Mutating a nanobody against a mycobacterial monooxygenase

The target is an antibiotic biosynthesis monooxygenase from Mycobacteriaceae.

Target sequence: MSPTLLHLPILAGQTPETKEFLAELSGPRAQAYAESQRALEVGKEAWFITRSGDDDILVAYLESVDFAVALQRMSASAQPFDRWFKDRLRSCTGLDLDNPPAMSLPELAAYYTES

Starting nanobody, numbered sequentially along the chain: QVQLVESGGGPVEAGGSLRLSCAASGRTFSIGYMAWFRQAPGKEREFLSVLSWDDGSTSIADSVKGRFTMSRDPAKITVYLQMNGLKPEDTAVYYCAAIPREYTVGGDHEEWYKDWGQGTQVTVSS

Predicted starting complex, target first:
Amino acid sequence: MSPTLLHLPILAGQTPETKEFLAELSGPRAQAYAESQRALEVGKEAWFITRSGDDDILVAYLESVDFAVALQRMSASAQPFDRWFKDRLRSCTGLDLDNPPAMSLPELAAYYTES
Amino acid sequence: QVQLVESGGGPVEAGGSLRLSCAASGRTFSIGYMAWFRQAPGKEREFLSVLSWDDGSTSIADSVKGRFTMSRDPAKITVYLQMNGLKPEDTAVYYCAAIPREYTVGGDHEEWYKDWGQGTQVTVSS
């Protein structure tokens, strides 16, 4: 699986909503989230919130078989969880996974895994 | 802190052409994307076009596709909006804007743009 890193702006005033969204992924929606990740062939995903200047940034680290294919599958999905996920991410960051924008991904410079 | 300055606006007759310029200065190494927006009186700001600074690729809004073209001069750190077949409904203040390189996305969401020019007026007479 290949690592991918995303830096997404959190929209003004949306940090509390972003925290609630992420908490639901670990809480009541954890099973549906896992099923969705398996369908996208994403093996690991971690979310971070950090600050740059006056802005909060949502950082996603994920490992997938093929990130472009994962994006395409998510874009095409009408599954209830995936629609909820896309709506919440759009509300928090403006990113519309139904119509993914062009992305300039960070270069993977070093990677260690024990397995 | 990127400073953006638009120029090239002004009066033009319907059917005419204009080329707008937006020169960037300051911390220009931090530019990831540059875009053109416009705002007509009493209307919401409208996305027109975005350019990725990494490879120069562009995307144009459907409303102006075929009439407007975005381009750049990397040596001058300048983007352009070529506007052809101008109509009275193109009358607006035209804005240049930039997304920081640290963000991985560029597109039509105006809150992603952290630096904005003051705008240049385009007035299309019938």
């Amino acid at each position: 699986m290949s690592p991918t890193l995303l830096h997404l702006p959190i929209l003004a005033g949306q940090t509390p909503e972003t925290k609630e969204f992420l908490a639901e992924l670990s809480g009541p929606r954890a099973q549906a989230y896992a099923e969705s990740q398996r369908a996208l062939e994403v093996g690991k995903e971690a979310w971070f919130i950090t600050r740059s200047g006056d802005d909060d940034i949502l950082v996603a680290y994920l490992e997938s078989v093929d990130f472009a294919v994962a994006l395409q599958r998510m874009s095409a999905s009408a599954q209830p969880f995936d629609r909820w996920f896309k709506d919440r991410l759009r509300s928090c960051t403006g990113l519309d996974l139904d119509n993914p924008p062009a992305m300039s991904l960070p270069e993977l410079a070093a990677y260690y895994t024990e397995s | 802190q990127v400073q953006l300055v638009e120029s090239g606006g002004g009066p033009v007759e319907a059917g005419g052409s204009l080329r707008l310029s937006c020169a960037a200065s300051g911390r220009t190494f931090s530019i990831g994307y540059m875009a053109w927006f416009r705002q007509a009186p009493g209307k919401e700001r409208e996305f027109l076009s975005v350019l990725s600074w990494d490879d120069g690729s562009t995307s144009i809004a459907d409303s102006v596709k075929g009439r407007f073209t975005m381009s750049r001069d990397p040596a001058k750190i300048t983007v352009y909006l070529q506007m052809n077949g101008l109509k009275p409904e193109d009358t607006a203040v035209y804005y240049c804007a930039a997304i920081p390189r640290e963000y991985t996305v560029g597109g039509d969401h105006e809150e992603w743009y952290k630096d904005w020019g003051q705008g240049t007026q385009v007035t299309v007479s019938s």

All structures and binding effects here are predictions, not measurements, and may be mistaken.

The first variant changes Y to F at binder position 33, in CDR1, and G to Y at 106, in CDR3. The predicted binding verdict is steady. Y106 adds a backbone hydrogen bond to target A102 and lies against A102 and M103, but hydrogen bonds from binder positions 33 and 54 to target S104 disappear. Gains and losses may cancel, and the starting design remains the incumbent.

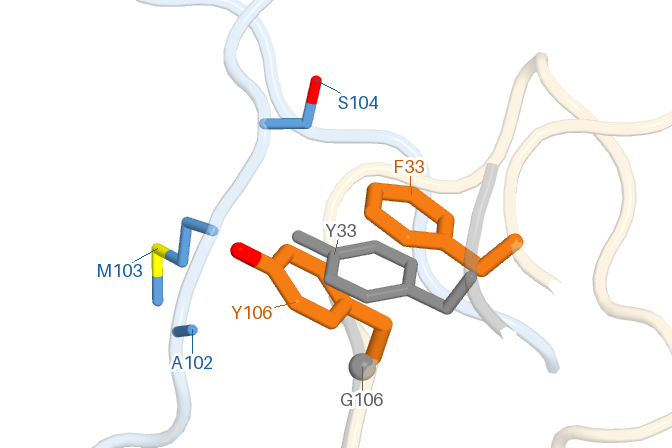
G106Y and Y33F beside target A102, M103 and S104, with old side chains gray, new ones orange and target residues blue. Only one of the repeated predictions is pictured each time, with dashes for its possible hydrogen bonds; the text goes by what most predictions agree on, which may be fewer bonds.

Changing G to W at position 106 alone renders the binder more potent in predicted binding. Glycine only grazes target P101 and A102, whereas tryptophan covers A102 and M103, pairs backbones with A102 and hydrogen bonds to S104. Its large ring and polar NH plausibly suit this partly greasy, partly polar loop. This variant becomes the incumbent.

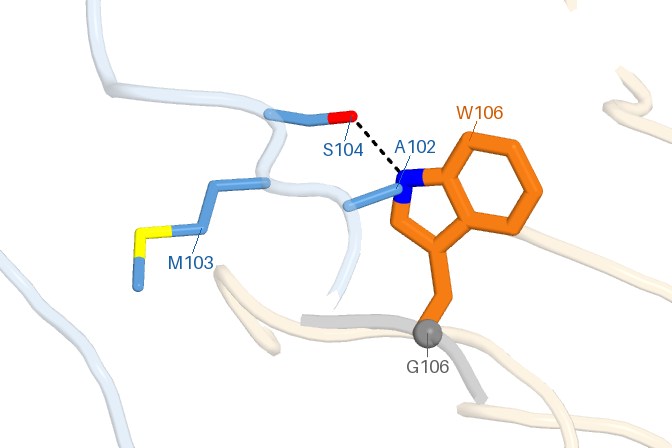
G106W beside target A102, M103 and S104.

Once E to I at position 102 and Y to F at 103 are introduced in CDR3, the nanobody is predicted to bind more tightly. I102 trades a hydrogen bond to target S52 for contact with H7 and I57, while F103 adds target L8 to P9 and I57. Nonpolar side chains seem to fit these strands, though neither mutation is isolated. Both are carried forward.

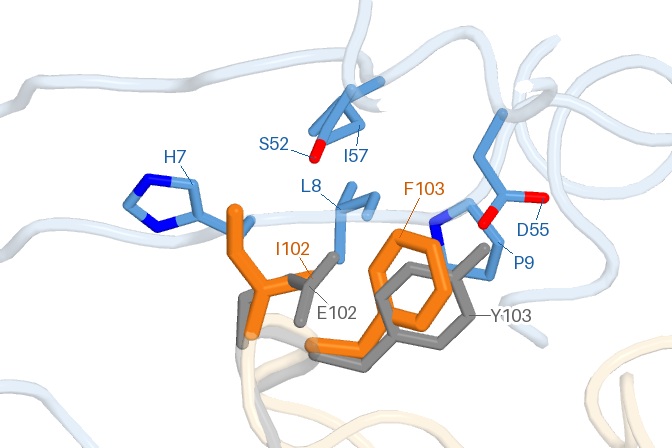
E102I and Y103F near target H7, L8, P9, S52, D55 and I57.

The variant with I to T at position 102 and H to F at 109 shows greatly reduced predicted binding. In the incumbent, I102 meets target H7 and I57, and H109 meets G94. The variant cannot be placed reliably on the target, so contacts cannot explain the loss.

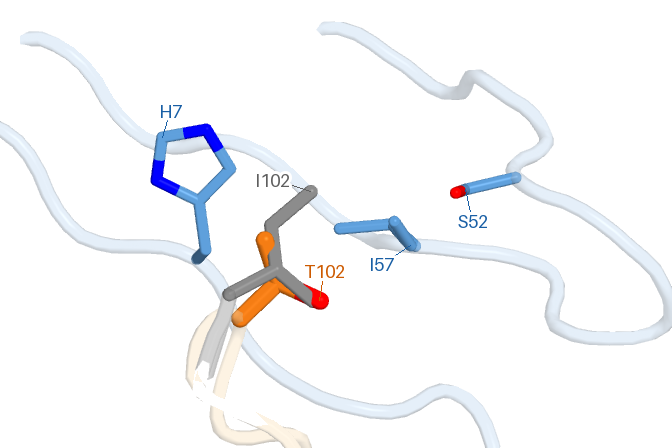
I102T, laid onto the earlier design's pose, near target H7, S52 and I57.

For S to N at position 52, in CDR2, with P to S at 100, in CDR3, the predicted verdict is worsened binding. N52 gains a hydrogen bond to target S104, and position 100 loses a faint contact with target D55. These contacts do not account for the decline, and the incumbent stands.

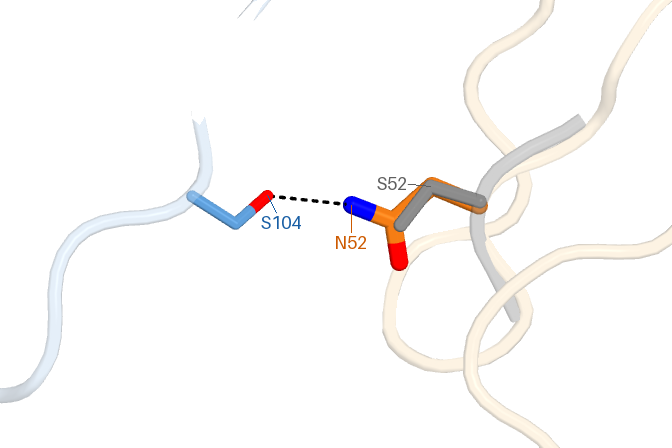
S52N beside target S104.

Changing Y to R at position 33, F to V at 103, V to I at 105 and H to T at 109 renders the binder far less potent in the model. R33 still hydrogen bonds to target S104, and I105 adds target P9 and L95. However, V103 loses target L8 and I57, and T109 scarcely reaches G94. Losing the ring at 103 may matter, but the blame cannot be apportioned.

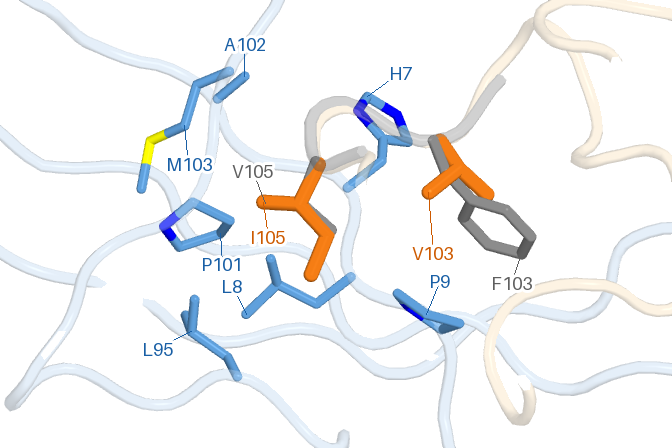
F103V and V105I among target H7, L8, P9, L95, P101, A102 and M103.

Once S to N at position 52, I to Q at 99, P to S at 100 and E to G at 111 are introduced, the nanobody becomes a tighter predicted binder. N52 hydrogen bonds to target S104 as binder Y33 lets go, Q99 brushes target P9, and binder H109 takes over target L11 from E111. Because N52 and S100 fared worse as a pair, the gain presumably depends on Q99, G111 or both, perhaps through removing a charge beside a leucine. All four mutations enter the incumbent.

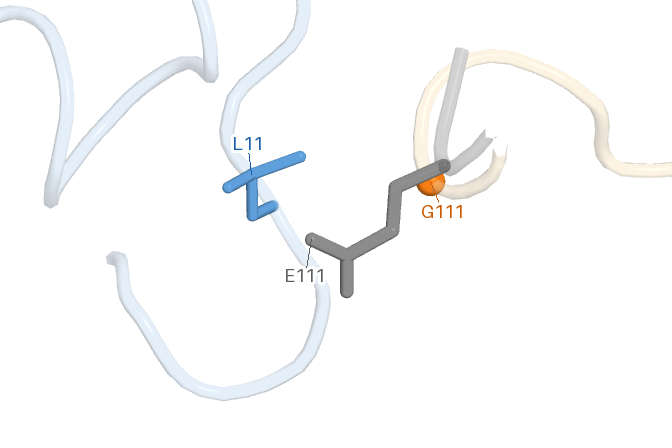
E111G beside target L11.

The variant with T to I at position 104, in CDR3, shows much weaker predicted binding. Isoleucine keeps the backbone pairing with target H7 and S104 and additionally touches L8, M103 and L105, but it cannot make threonine's side-chain hydrogen bond to the H7 backbone. That hydroxyl appears more valuable than extra nonpolar contact. Binder W106 also loses its backbone bond to target A102.

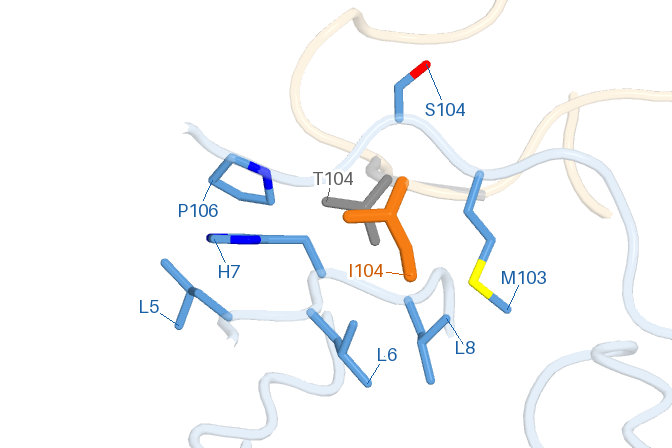
T104I among target L5, L6, H7, L8, M103, S104 and P106.

For F to M at position 103 with V to G at 105, the predicted verdict is sharply worsened binding. M103 in the binder retains target L8, P9 and I57, but G105 abandons the hydrophobic patch of target L8, P9, P101 and M103. Binder T104 also loses its backbone bond to target S104. An emptied patch and a looser loop are plausible causes, though the methionine may contribute.

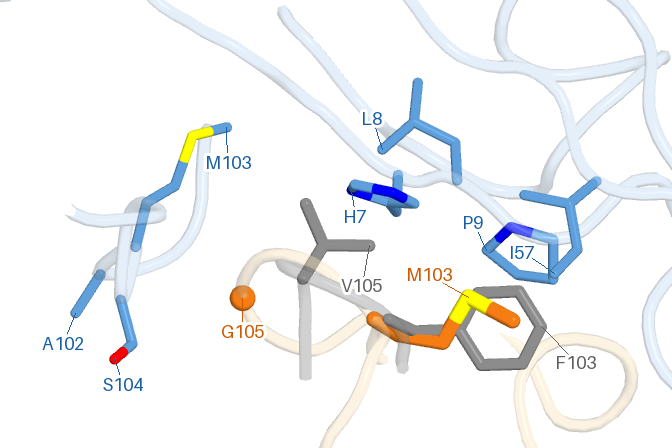
F103M and V105G near target H7, L8, P9, I57, A102, M103 and S104.

Changing N to G at position 52 and W to P at 106 renders the binder far less potent, as modelled. Both positions lose their hydrogen bonds to target S104, and P106 in the binder touches only target P101. Proline has no backbone NH to donate and little surface, which probably explains the lost pairing with target A102 and the uncovered M103.

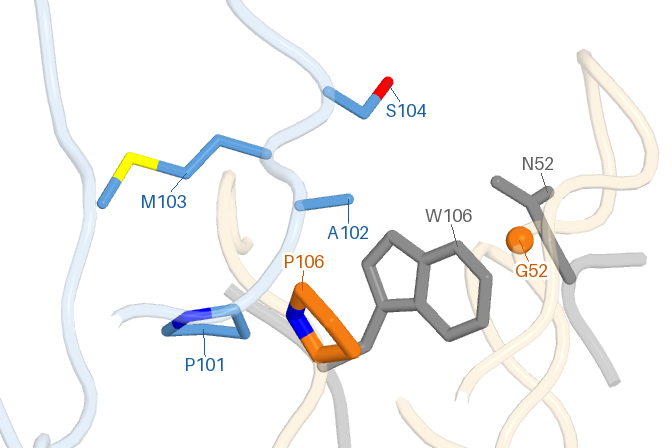
N52G and W106P near target P101, A102, M103 and S104.

Once F to G at position 103 and K to R at 114 are introduced, the nanobody is expected to bind far more weakly. R114 preserves the salt bridge to target D55, while G103 gives up target L8, P9, D55 and I57 for a faint touch on H7. The missing ring is the likelier cause.

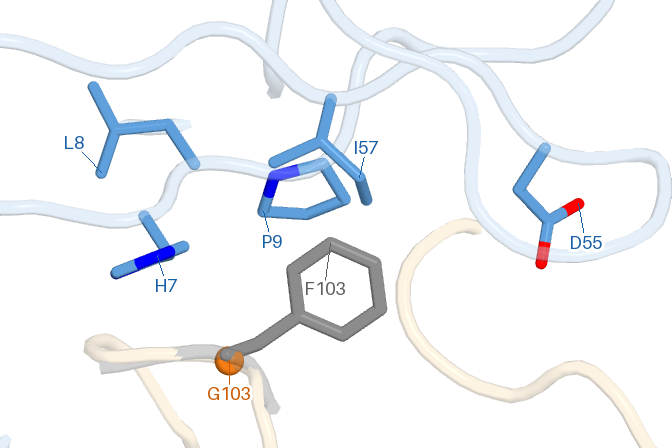
F103G near target H7, L8, P9, D55 and I57.

The variant with Y to H at position 33 and V to L at 105 shows reduced predicted binding. Position 33 loses only a marginal contact with target S104. L105 reaches target L95 but leaves P101, and binder W106 loses its backbone bond to target A102. The longer side chain may displace the loop.

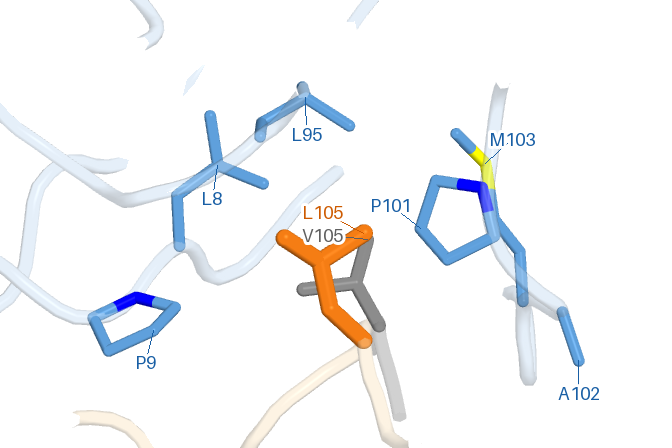
V105L among target L8, P9, L95, P101, A102 and M103.

For V to T at position 105 alone, the predicted verdict is greatly worsened binding. Threonine resembles valine in shape, but it leaves target L8 and P9 and hydrogen bonds to the A102 backbone, which binder W106 releases. A hydroxyl seems ill suited to this greasy patch.

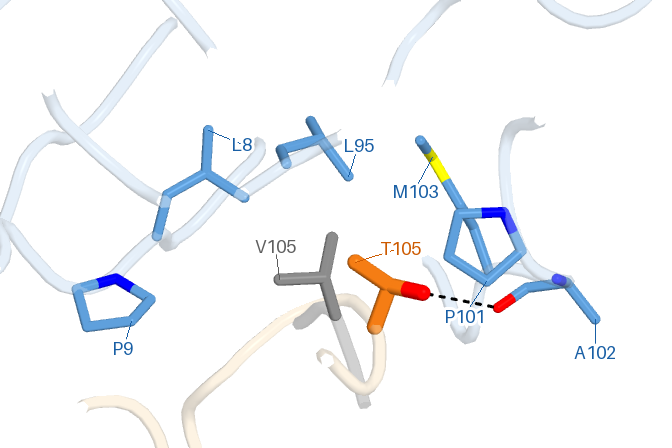
V105T among target L8, P9, L95, P101, A102 and M103.

Changing T to F at position 104 renders the binder less potent in predicted binding. The ring adds target L5, backbone pairing survives, and binder I102 gains a backbone hydrogen bond to target H7. As with isoleucine, the side-chain bond to the H7 backbone disappears, again suggesting that the hydroxyl matters.

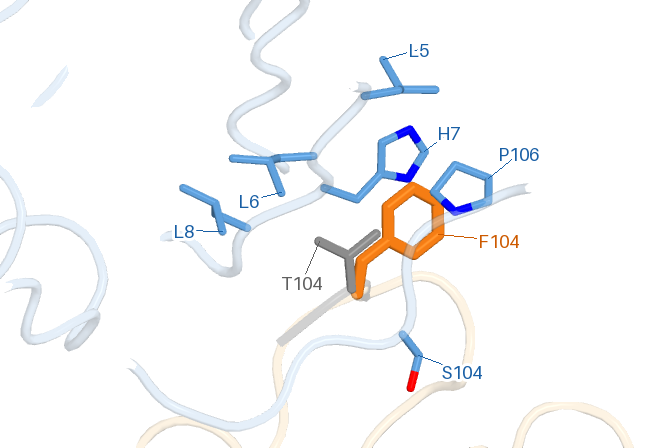
T104F among target L5, L6, H7, L8, S104 and P106.

Once G to A at position 32, F to Y at 103, T to F at 104 and W to F at 106 are introduced, the nanobody becomes a much weaker predicted binder. A32 makes no lasting contact, Y103 hydrogen bonds to target D55, and F104 again lacks the hydroxyl. F106 keeps target A102 but loses M103 and S104, which may explain why this variant fares worse than F104 alone.

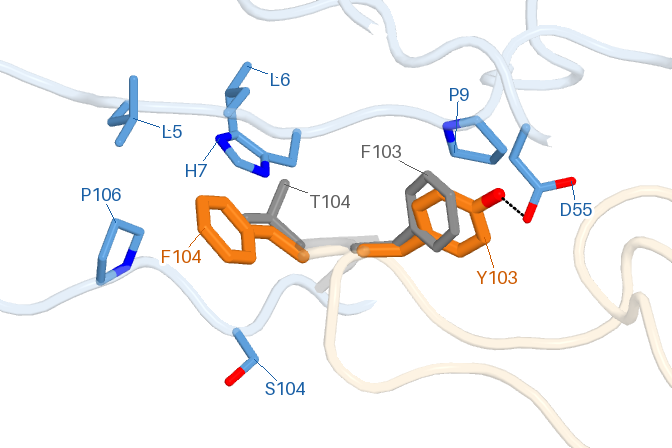
T104F and F103Y near target L5, L6, H7, P9, D55, S104 and P106.

The variant with N to K at position 52 shows essentially unchanged predicted binding. Lysine only skims target S104, so asparagine's hydrogen bond there appears dispensable. The incumbent is retained.

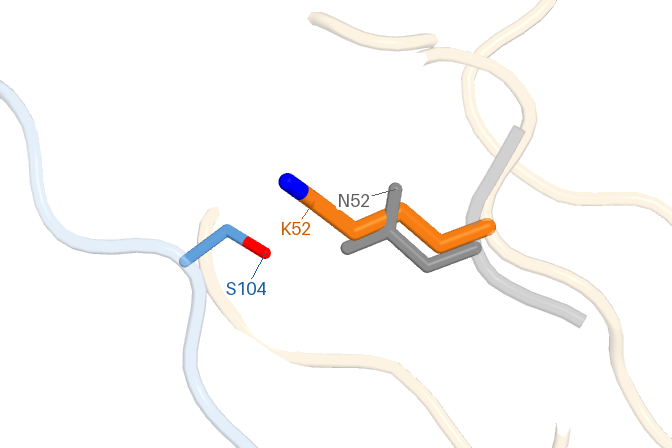
N52K beside target S104.

The best design carries N52, Q99, S100, I102, F103, W106 and G111. It is predicted to bind far better than the start, with a confidently modelled interface.

Final sequence: QVQLVESGGGPVEAGGSLRLSCAASGRTFSIGYMAWFRQAPGKEREFLSVLNWDDGSTSIADSVKGRFTMSRDPAKITVYLQMNGLKPEDTAVYYCAAQSRIFTVWGDHEGWYKDWGQGTQVTVSS

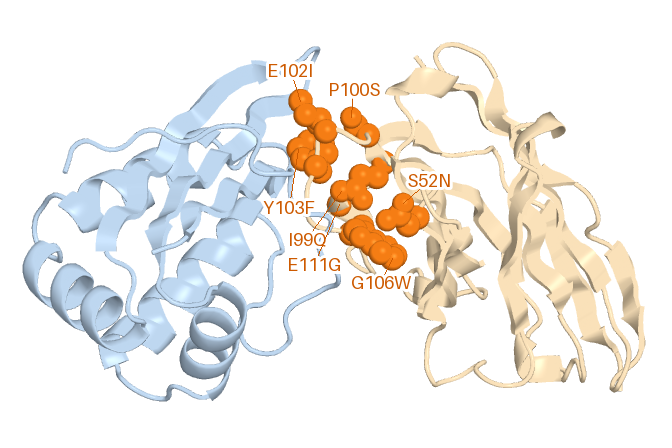
The final complex, with the target pale blue, the binder pale orange and side chains that differ from the start as orange spheres.

The predictions favor an interface carried by CDR3 positions 102 to 106. They prefer isoleucine at 102 together with phenylalanine at 103 against target H7, L8, P9 and I57, and threonine at 104 to bond with the H7 backbone. Position 105 appears to need a compact hydrophobe, valine, and 106 does best with tryptophan along target A102 to S104. Binder H109 and W112 around target G94, and K114 opposite target D55, complete the interface, though none is tested alone, while position 52 tolerates lysine. The predictions argue against small residues at 103, nonpolar replacements at 104, glycine or a hydroxyl at 105, and proline at 106, with only the threonine at 105 and the changes at 104 tested in isolation. Extra contacts do not reliably help when they cost a hydrogen bond to the target's backbone.